# Tuning a minibinder against a TfoX N-terminal domain

The target is a bacterial TfoX N-terminal domain-containing protein: MVYPHTLIVERMGTPKKSAISSGNEALYDQLIATLPAIQRKGAANPYTSLNGNMFTLLHQSRLAIRLPKDEREAFLKKYKTTLFEAYGAVMEEYVAVPDALLKNTKELKTYLAVSYDYAKTLKPKPTKKKS

The starting design is an 81-residue minibinder: QYLDLDKLKELEMDGIKPSKGSGNIYTFTSYTSENVTFYQYKDGSITVILRNGKKETRFKTLVKTAEDLVEAIEQRQPLLQ

This is the structural model for those sequences.
Amino acid sequence: MVYPHTLIVERMGTPKKSAISSGNEALYDQLIATLPAIQRKGAANPYTSLNGNMFTLLHQSRLAIRLPKDEREAFLKKYKTTLFEAYGAVMEEYVAVPDALLKNTKELKTYLAVSYDYAKTLKPKPTKKKS
Amino acid sequence: QYLDLDKLKELEMDGIKPSKGSGNIYTFTSYTSENVTFYQYKDGSITVILRNGKKETRFKTLVKTAEDLVEAIEQRQPLLQ
């Protein structure tokens, strides 16, 4: 009996730090700082969550933002982008933020606030930590 | 290195209960709840199975701490949509 190895080991997918990777992490941190109520988690893959529900992720230096349906569809159309893909699959509620938009914290903070408010409406997950 | 069971209890991962088991060629400790099962092997690797009703996803990780395991799980919960 063998349990299948369906995913690449997480550490093997971690890229070396580069100027682009460090720059995008700094832009991510700048964005998250616009909303003092939240703090990023994660070392290799920075992310935010509320009550166990993730709502932003920086994966391989690409930003994903979770949005409710109407805002998600409008975002995809406005910025000519797609749903985010990670871990071999589409993340259904997450938009892929184009790299050029990453530099525009003023524009993105509006979407971060929408994303955070959306996360507040989601059912708490079993992995919520106790303090 | 194995996960710190005291840290797992501190994180209150929804009813996780350890049990011992072995397969034909693997020795592992399994941990189960309604929506999460993981198998911790002697080489330190962990296979995780996440469920949401009829949907499931599986992944392997080498994380060393309960906190990092929770992060890996949280980042993959959206795959169960």
């Amino acid at each position: 009996m063998v349990y299948p190895h369906t995913l690449i080991v997480e550490r093997m997918g971690t890229p070396k730090k580069s100027a682009i990777s460090s720059g995008n992490e700094a832009l991510y941190d700048q964005l998250i700082a616009t909303l003092p109520a939240i703090q990023r988690k994660g070392a290799a893959n920075p992310y935010t969550s509320l009550n166990g529900n993730m709502f932003t992720l920086l994966h391989q230096s690409r930003l994903a933002i979770r949005l409710p349906k109407d805002e998600r569809e409008a975002f995809l159309k406005k910025y000519k982008t797609t749903l985010f893909e990670a871990y071999g699959a589409v993340m259904e509620e997450y938009v892929a933020v184009p790299d050029a938009l990453l530099k525009n914290t003023k524009e993105l903070k509006t979407y971060l606030a929408v994303s955070y408010d959306y996360a507040k409406t989601l059912k708490p997950k079993p992995t919520k930590k106790k303090s | 290195q194995y996960l710190d069971l005291d840290k797992l209890k501190e994180l209150e991962m929804d009813g996780i209960k350890p049990s011992k088991g072995s397969g034909n060629i693997y020795t592992f400790t399994s941990y189960t709840s309604e929506n999460v099962t993981f198998y911790q092997y002697k080489d330190g690797s962990i296979t995780v199975i996440l469920r949401n009703g009829k949907k499931e996803t599986r992944f392997k990780t080498l994380v060393k701490t309960a906190e990092d395991l929770v992060e890996a799980i949280e980042q993959r919960q959206p795959l169960l949509q």

The binder's second helix lies across target strands carrying Tyr47, Ser49, Met54, Leu57 and Tyr94. Target loops add Lys41, Tyr87 and Met91, and a lysine-rich tail supplies Pro126 and Thr127. All structures and effects on binding here are a model's plausible guesses, computed rather than measured. Each round alters the best design so far, the incumbent.

## 1. L62W+R76Y

Does L62W+R76Y retain less predicted affinity than the incumbent? Yes, it retains less. Binder Arg76 originally rests against target Tyr87, while binder Leu62 has no lasting contact. With aromatics at both positions, the binder cannot be placed reliably.

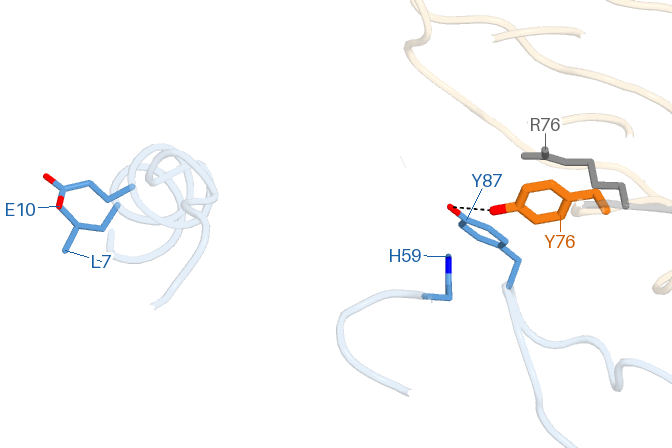
R76Y near target His59 and Tyr87, with the old side chain gray, the new one orange and target residues blue. Only one of the repeated predictions is pictured each time, with dashes for its possible hydrogen bonds; the text goes by what most predictions agree on, which may be fewer bonds.

## 2. E71V+L79W

How does E71V+L79W affect the computed favourability of binding? It falls sharply. In the binder's second helix, Glu71 lies against target Tyr47 and Leu79 grazes the target's Tyr87 loop. The variant's placement is uncertain; valine's poor fit in helices or tryptophan's bulk could be responsible.

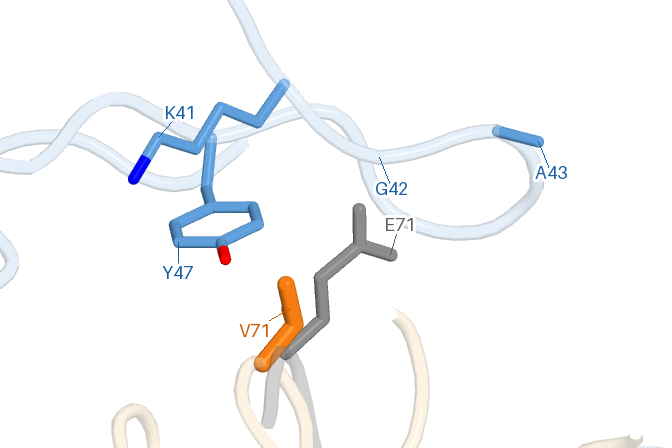
E71V overlaid on the earlier pose, near target Lys41 and Tyr47.

## 3. E74H+P78I

Is the binder improved by E74H+P78I? It appears not; predicted binding worsens. Binder Glu74 forms a salt bridge with target Lys41 and hydrogen bonds with target Tyr47, Ser49 and Thr127, while binder Pro78 meets target Met91 and Tyr94. No dependable arrangement emerges afterwards, perhaps because histidine lacks the negative charge.

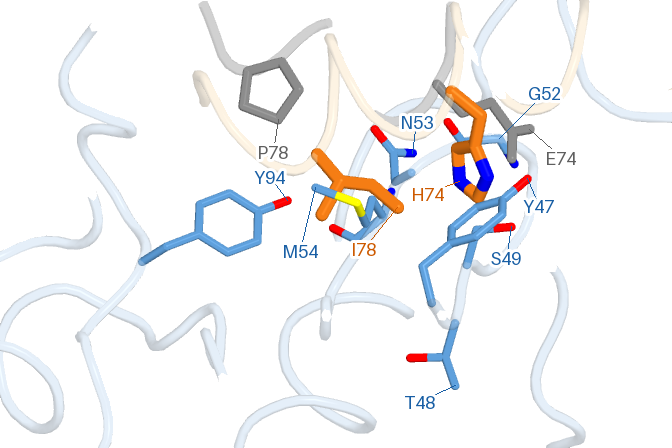
E74H+P78I overlaid on the earlier pose, near target Tyr47, Ser49 and Tyr94.

## 4. F59M+T61Y

Is F59M+T61Y favourable or unfavourable for binding? Strongly unfavourable, the model predicts. Phe59 and Thr61, on the binder's fourth strand, have no consistent hold on the target, so contacts do not explain why the variant lacks a clear pose.

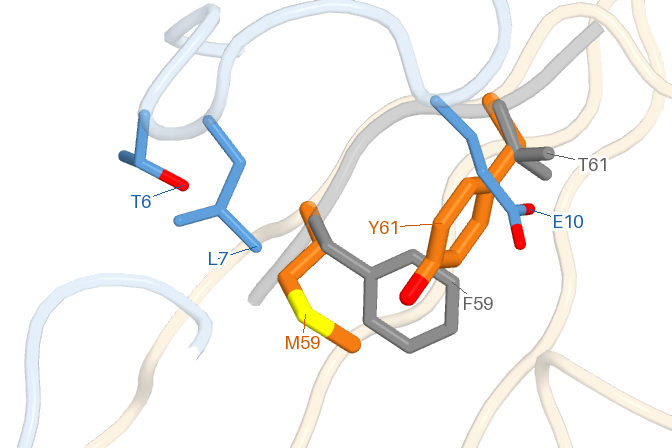
F59M+T61Y overlaid on the earlier pose, near target Thr6, Leu7 and Glu10.

## 5. D14Y+E74S

Does D14Y+E74S leave less modelled affinity than the incumbent has? Yes, it leaves less. Binder loop residue Asp14 starts against target Pro126, but the variant's contacts are uncertain. Serine is uncharged and probably too short to reach all of binder Glu74's partners.

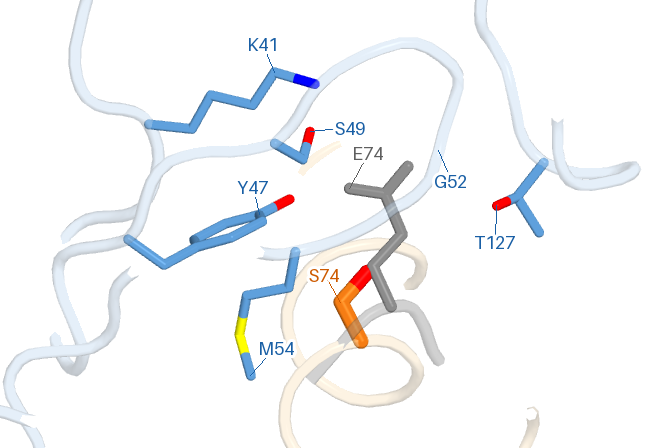
E74S overlaid on the earlier pose, near target Lys41, Ser49 and Thr127.

## 6. L62S+Q81N

What does L62S+Q81N do to the predicted favourability of binding? It stays about level, and the incumbent remains. Binder position 62 still lacks a regular partner, and the terminal Asn81, a shorter amide, touches target Glu92 as glutamine does.

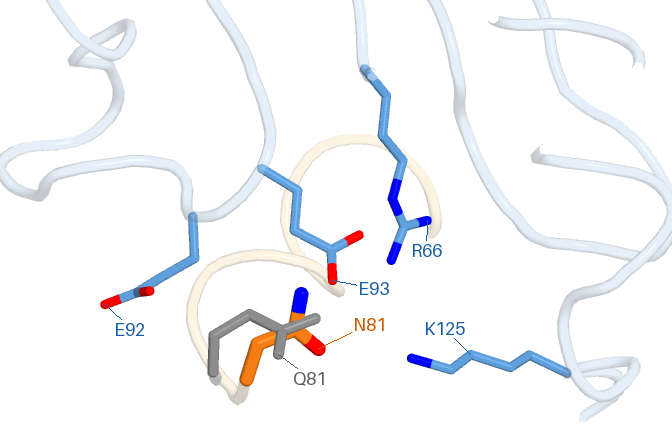
Q81N near target Arg66 and Glu92.

## 7. K60Q+E71M

Does K60Q+E71M improve the binder? Apparently not; computed binding is far worse. Binder Lys60 has no stable contact to lose, whereas binder Glu71 leans on target Tyr47. Methionine suits helices yet also leaves the pose unresolved, hinting that the acid itself matters.

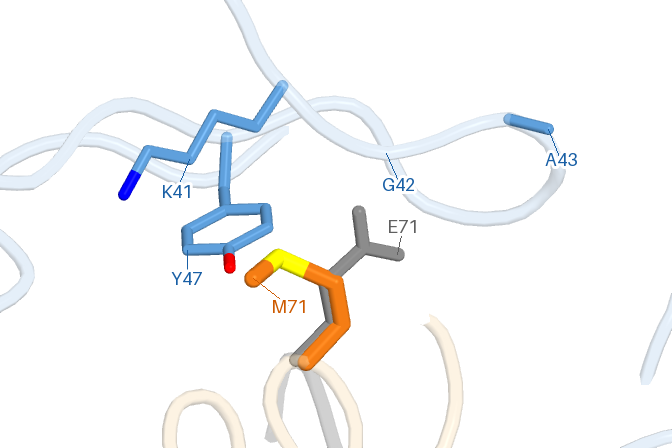
E71M overlaid on the earlier pose, near target Lys41 and Tyr47.

## 8. K60S+Q75Y

Does K60S+Q75Y help or hinder binding? It is predicted to hinder. Binder Gln75 nestles among target Tyr47, Met54, Leu57 and Tyr87, hydrogen bonding to that last tyrosine and the target's Asn45 backbone. A ring may not fit where this slim amide does, though the new pose is doubtful and binder Lys60 changes too.

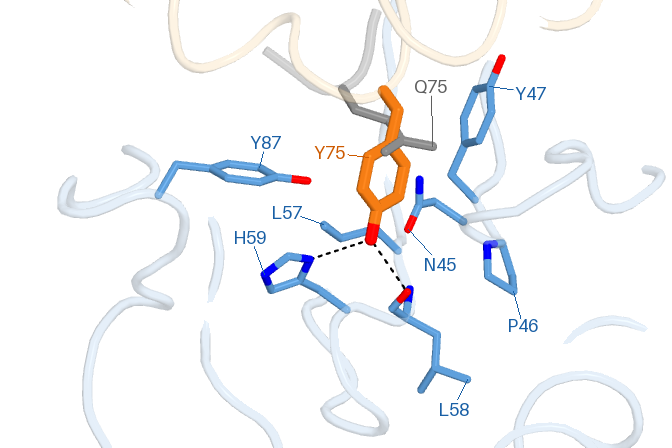
Q75Y near target Asn45, Tyr47, Leu57 and Tyr87.

## 9. Y39M+E74Y

Is Y39M+E74Y expected to hold less affinity than the incumbent? Yes, it holds less. Binder strand residue Tyr39 makes no persistent contact. The variant has no trustworthy placement, plausibly because tyrosine cannot reproduce binder Glu74's salt bridge to target Lys41.

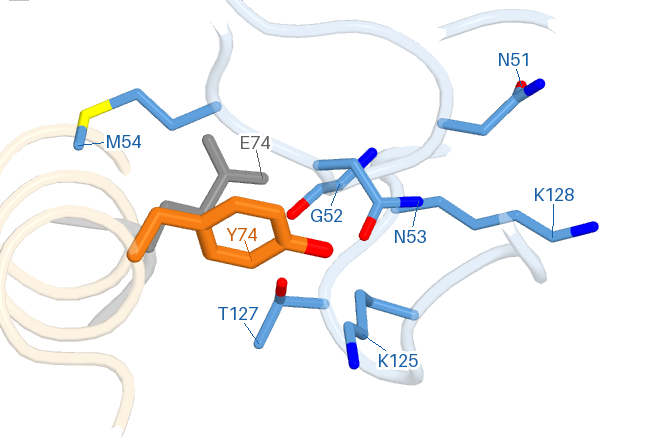
E74Y overlaid on the earlier pose, near target Gly52, Met54 and Thr127.

## 10. M13W+R76I

How does the modelled favourability of binding respond to M13W+R76I? It drops steeply. Binder Met13 brushes target Pro126, and binder Arg76 meets target Tyr87. The new geometry is unclear; as in round 1, the ring may be missing arginine's long, positive side chain.

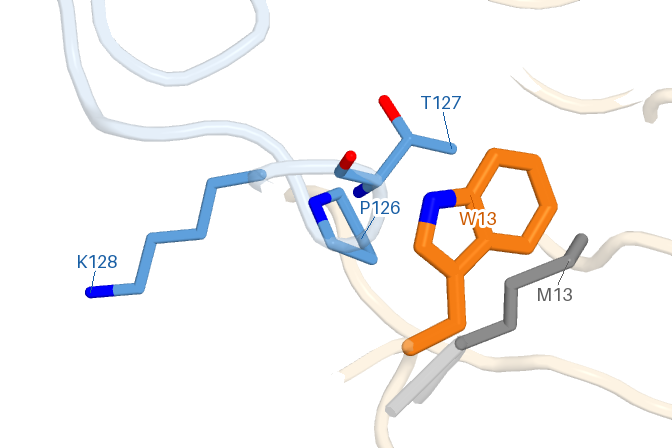
M13W overlaid on the earlier pose, near target Pro126, Thr127 and Lys128.

## 11. L11Q+N35W

Does L11Q+N35W make a better binder? Seemingly not; predicted binding weakens. Binder Leu11 skims target Lys128 and Lys129, and binder Asn35 just reaches target Pro126. Such faint contacts do little to explain the variant's uncertain docking.

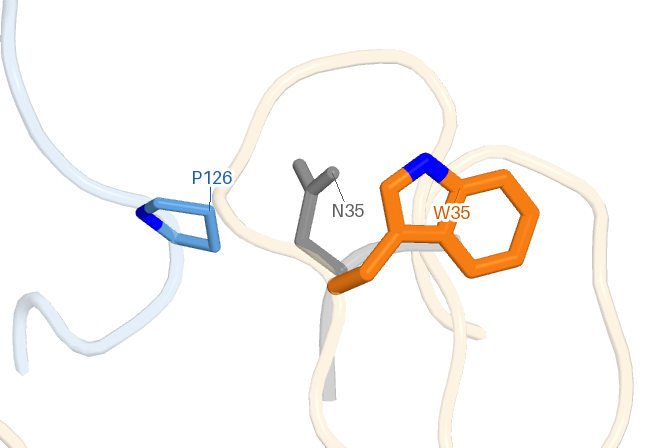
N35W overlaid on the earlier pose, near target Pro126.

## 12. R58L+P78V

Is R58L+P78V favourable or unfavourable? Unfavourable for computed binding. Binder Arg58 has no steady partner, and the variant cannot be positioned with confidence. With valine faring like isoleucine at binder position 78, compact proline may fit target Met91 and Tyr94 better than branched side chains do.

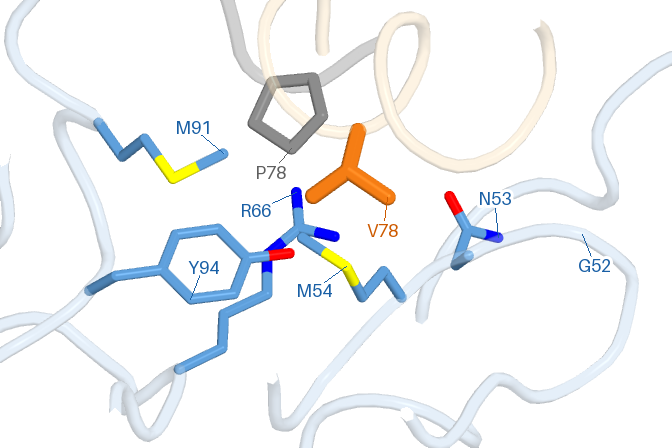
P78V overlaid on the earlier pose, near target Met91 and Tyr94.

## 13. E12D+I73M

Does E12D+I73M keep less predicted affinity than the incumbent? Yes, it keeps less. Binder Glu12 lightly touches target Pro126 and Lys130, as binder Ile73 does target Thr127. Both changes are conservative, and the contacts leave the resulting ill-defined pose unexplained.

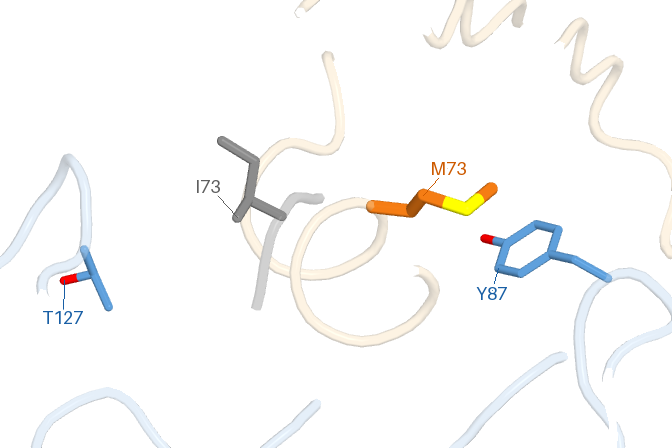
I73M near target Tyr87 and Thr127.

## 14. I25R+E74A

How does I25R+E74A shift the expected favourability of binding? It goes down. Binder Ile25 has no lasting contact, but alanine removes binder Glu74's carboxylate. The pose again becomes unreliable, suggesting that target Lys41 and the neighbouring hydroxyls prefer an acid.

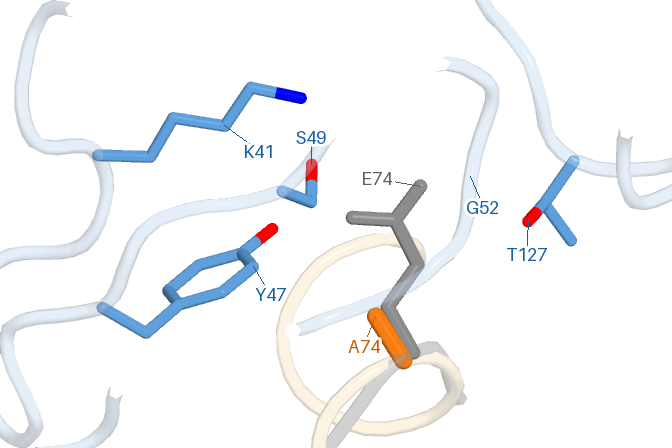
E74A overlaid on the earlier pose, near target Lys41, Tyr47, Ser49 and Thr127.

## 15. N35F+R58Q

Is the binder improved by N35F+R58Q? It appears so: predicted binding is far better, and this becomes the incumbent. Binder Asn35's glancing contact with target Pro126 goes, and neither new strand residue consistently touches the target.

The gains lie elsewhere. Binder Lys9 and Glu10 make backbone hydrogen bonds to target Lys130, and binder Leu11 settles against target Thr127. The pair may act indirectly, shaping the binder to receive the tail, but neither change can be credited alone.

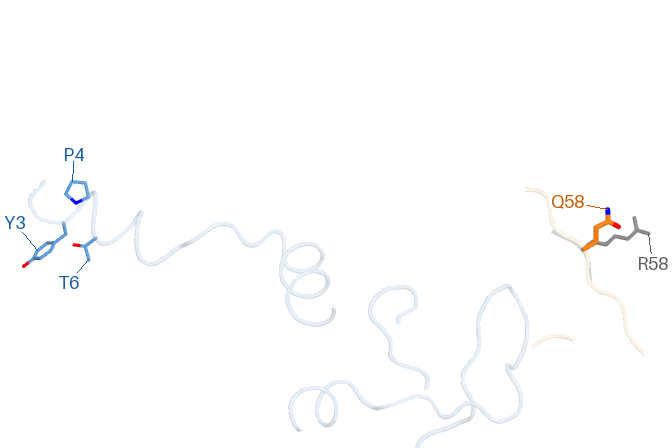
R58Q near target Tyr3, Pro4 and Thr6.

## 16. I73Y+Q77D

Does I73Y+Q77D favour or disfavour binding? It is predicted to disfavour it heavily. Binder Ile73 and Gln77 support target Thr127 and Lys125, respectively. The variant docks differently, its Tyr73 grazing target Ala44 and Asn45 and its Asp77 grazing target Ala43. The altered helix may no longer accommodate the tail.

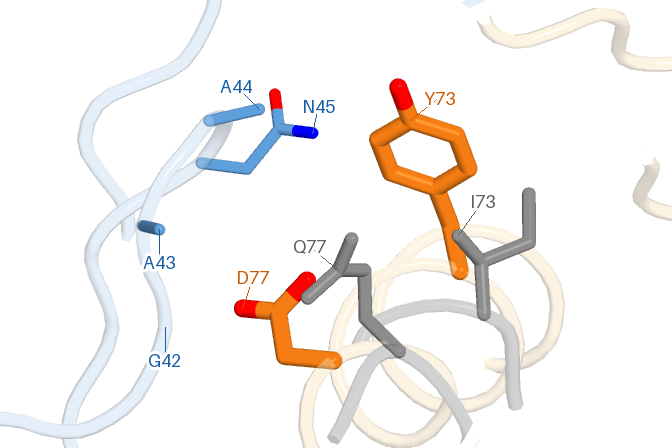
I73Y+Q77D near target Ala43, Ala44 and Asn45, with the old binder overlaid on the new pose.

## 17. L11Y+V36M

Does L11Y+V36M retain less computed affinity than the incumbent? No, it holds more, and both changes carry forward. Binder Tyr11 keeps leucine's contacts with target Thr127 and Lys129 and adds Lys128; its broad ring plausibly suits the lysines' hydrocarbon stems.

Binder Met36 touches target Pro126 less than valine does, while binder Glu12 and Phe28 now press against that proline. In exchange, binder Met13 loses its backbone hydrogen bond to it, and binder Glu12 and Glu34 lose packing against target Lys130 and Lys125, respectively.

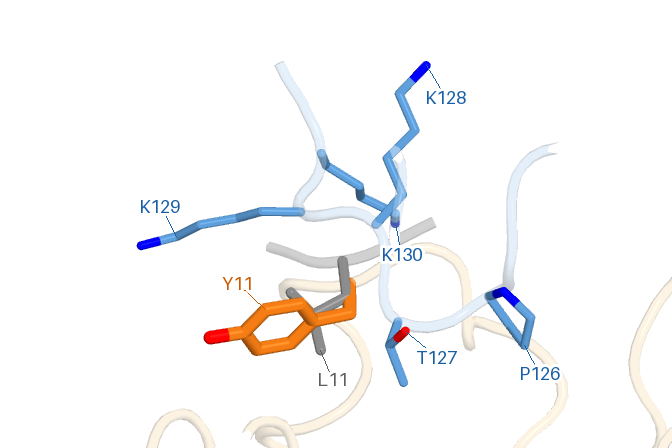
L11Y near target Thr127, Lys128 and Lys129.

## 18. D14M+L79A

What happens to the predicted favourability of binding with D14M+L79A? It plunges. Binder Asp14's salt bridge to target Lys130 disappears, and methionine finds no regular partner. The binder repositions, its Ala79 brushing target Ala43 instead of the Tyr87 loop. Lost charge, lost bulk or both could be responsible.

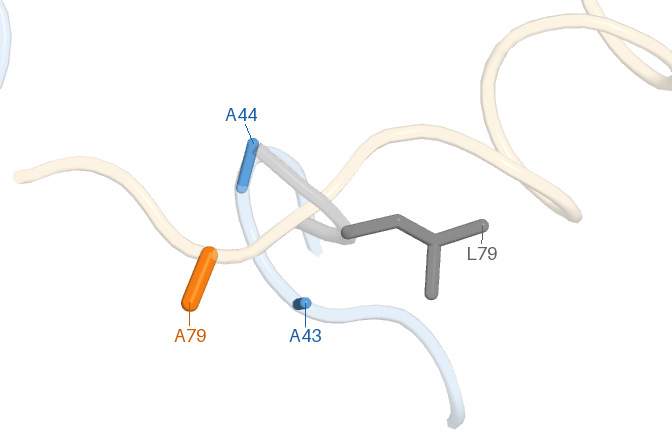
L79A near target Ala43 and Ala44, with the old binder overlaid on the new pose.

## 19. L62F+E71D

Does L62F+E71D improve the binder? It appears not; modelled binding worsens. Binder position 62 remains without a stable contact, while binder Asp71 keeps the packing against target Tyr47 and adds a hydrogen bond. Target Pro126 regains its backbone bond to binder Met13 and packs against binder Met36, but loses binder Phe28. These contacts do not readily explain the decline.

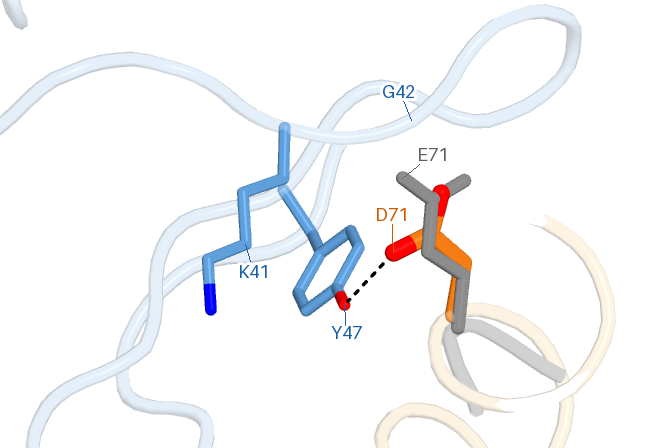
E71D near target Lys41, Gly42 and Tyr47.

## What this target wants

The best design carries L11Y+N35F+V36M+R58Q and is predicted to bind far better than the start: QYLDLDKLKEYEMDGIKPSKGSGNIYTFTSYTSEFMTFYQYKDGSITVILRNGKKETQFKTLVKTAEDLVEAIEQRQPLLQ

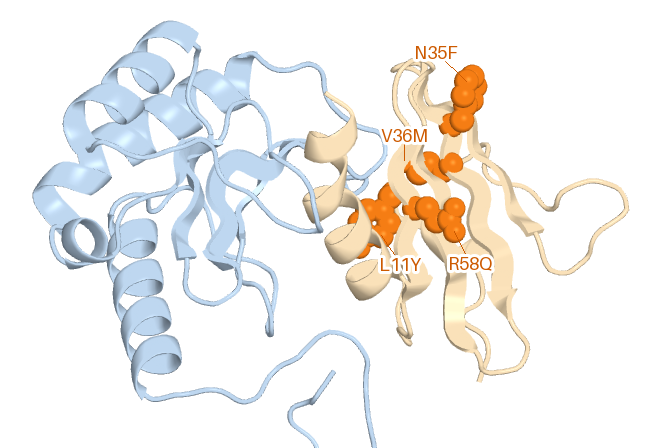
The final complex, with the target pale blue, the binder pale orange and side chains that differ from the start as orange spheres.

Because changes always come in pairs, preferences at single positions are inferences. On the binder's second helix, the predictions favour an acid, Glu74, facing target Lys41 and nearby hydroxyls, and a slim amide, Gln75, between target Tyr47 and Tyr87. Around them they favour binder Glu71 against target Tyr47, binder Val70 and Ile73 against target Thr127, binder Arg76 against target Tyr87, and compact binder Pro78 against target Met91 and Tyr94.

They also favour holding the target's tail. The binder does this through backbone hydrogen bonds from Lys9, Glu10 and Glu12, aromatic packing from Tyr11 and Phe28, and salt bridges from Asp14 and Glu34, apparently with indirect help from the Phe35 and Gln58 pair.

The predictions argue against removing the binder's acids at 14, 71 and 74, shortening Glu71, replacing Pro78 with a branched residue, shrinking Leu79, or introducing large rings at 73, 75, 76 or 79.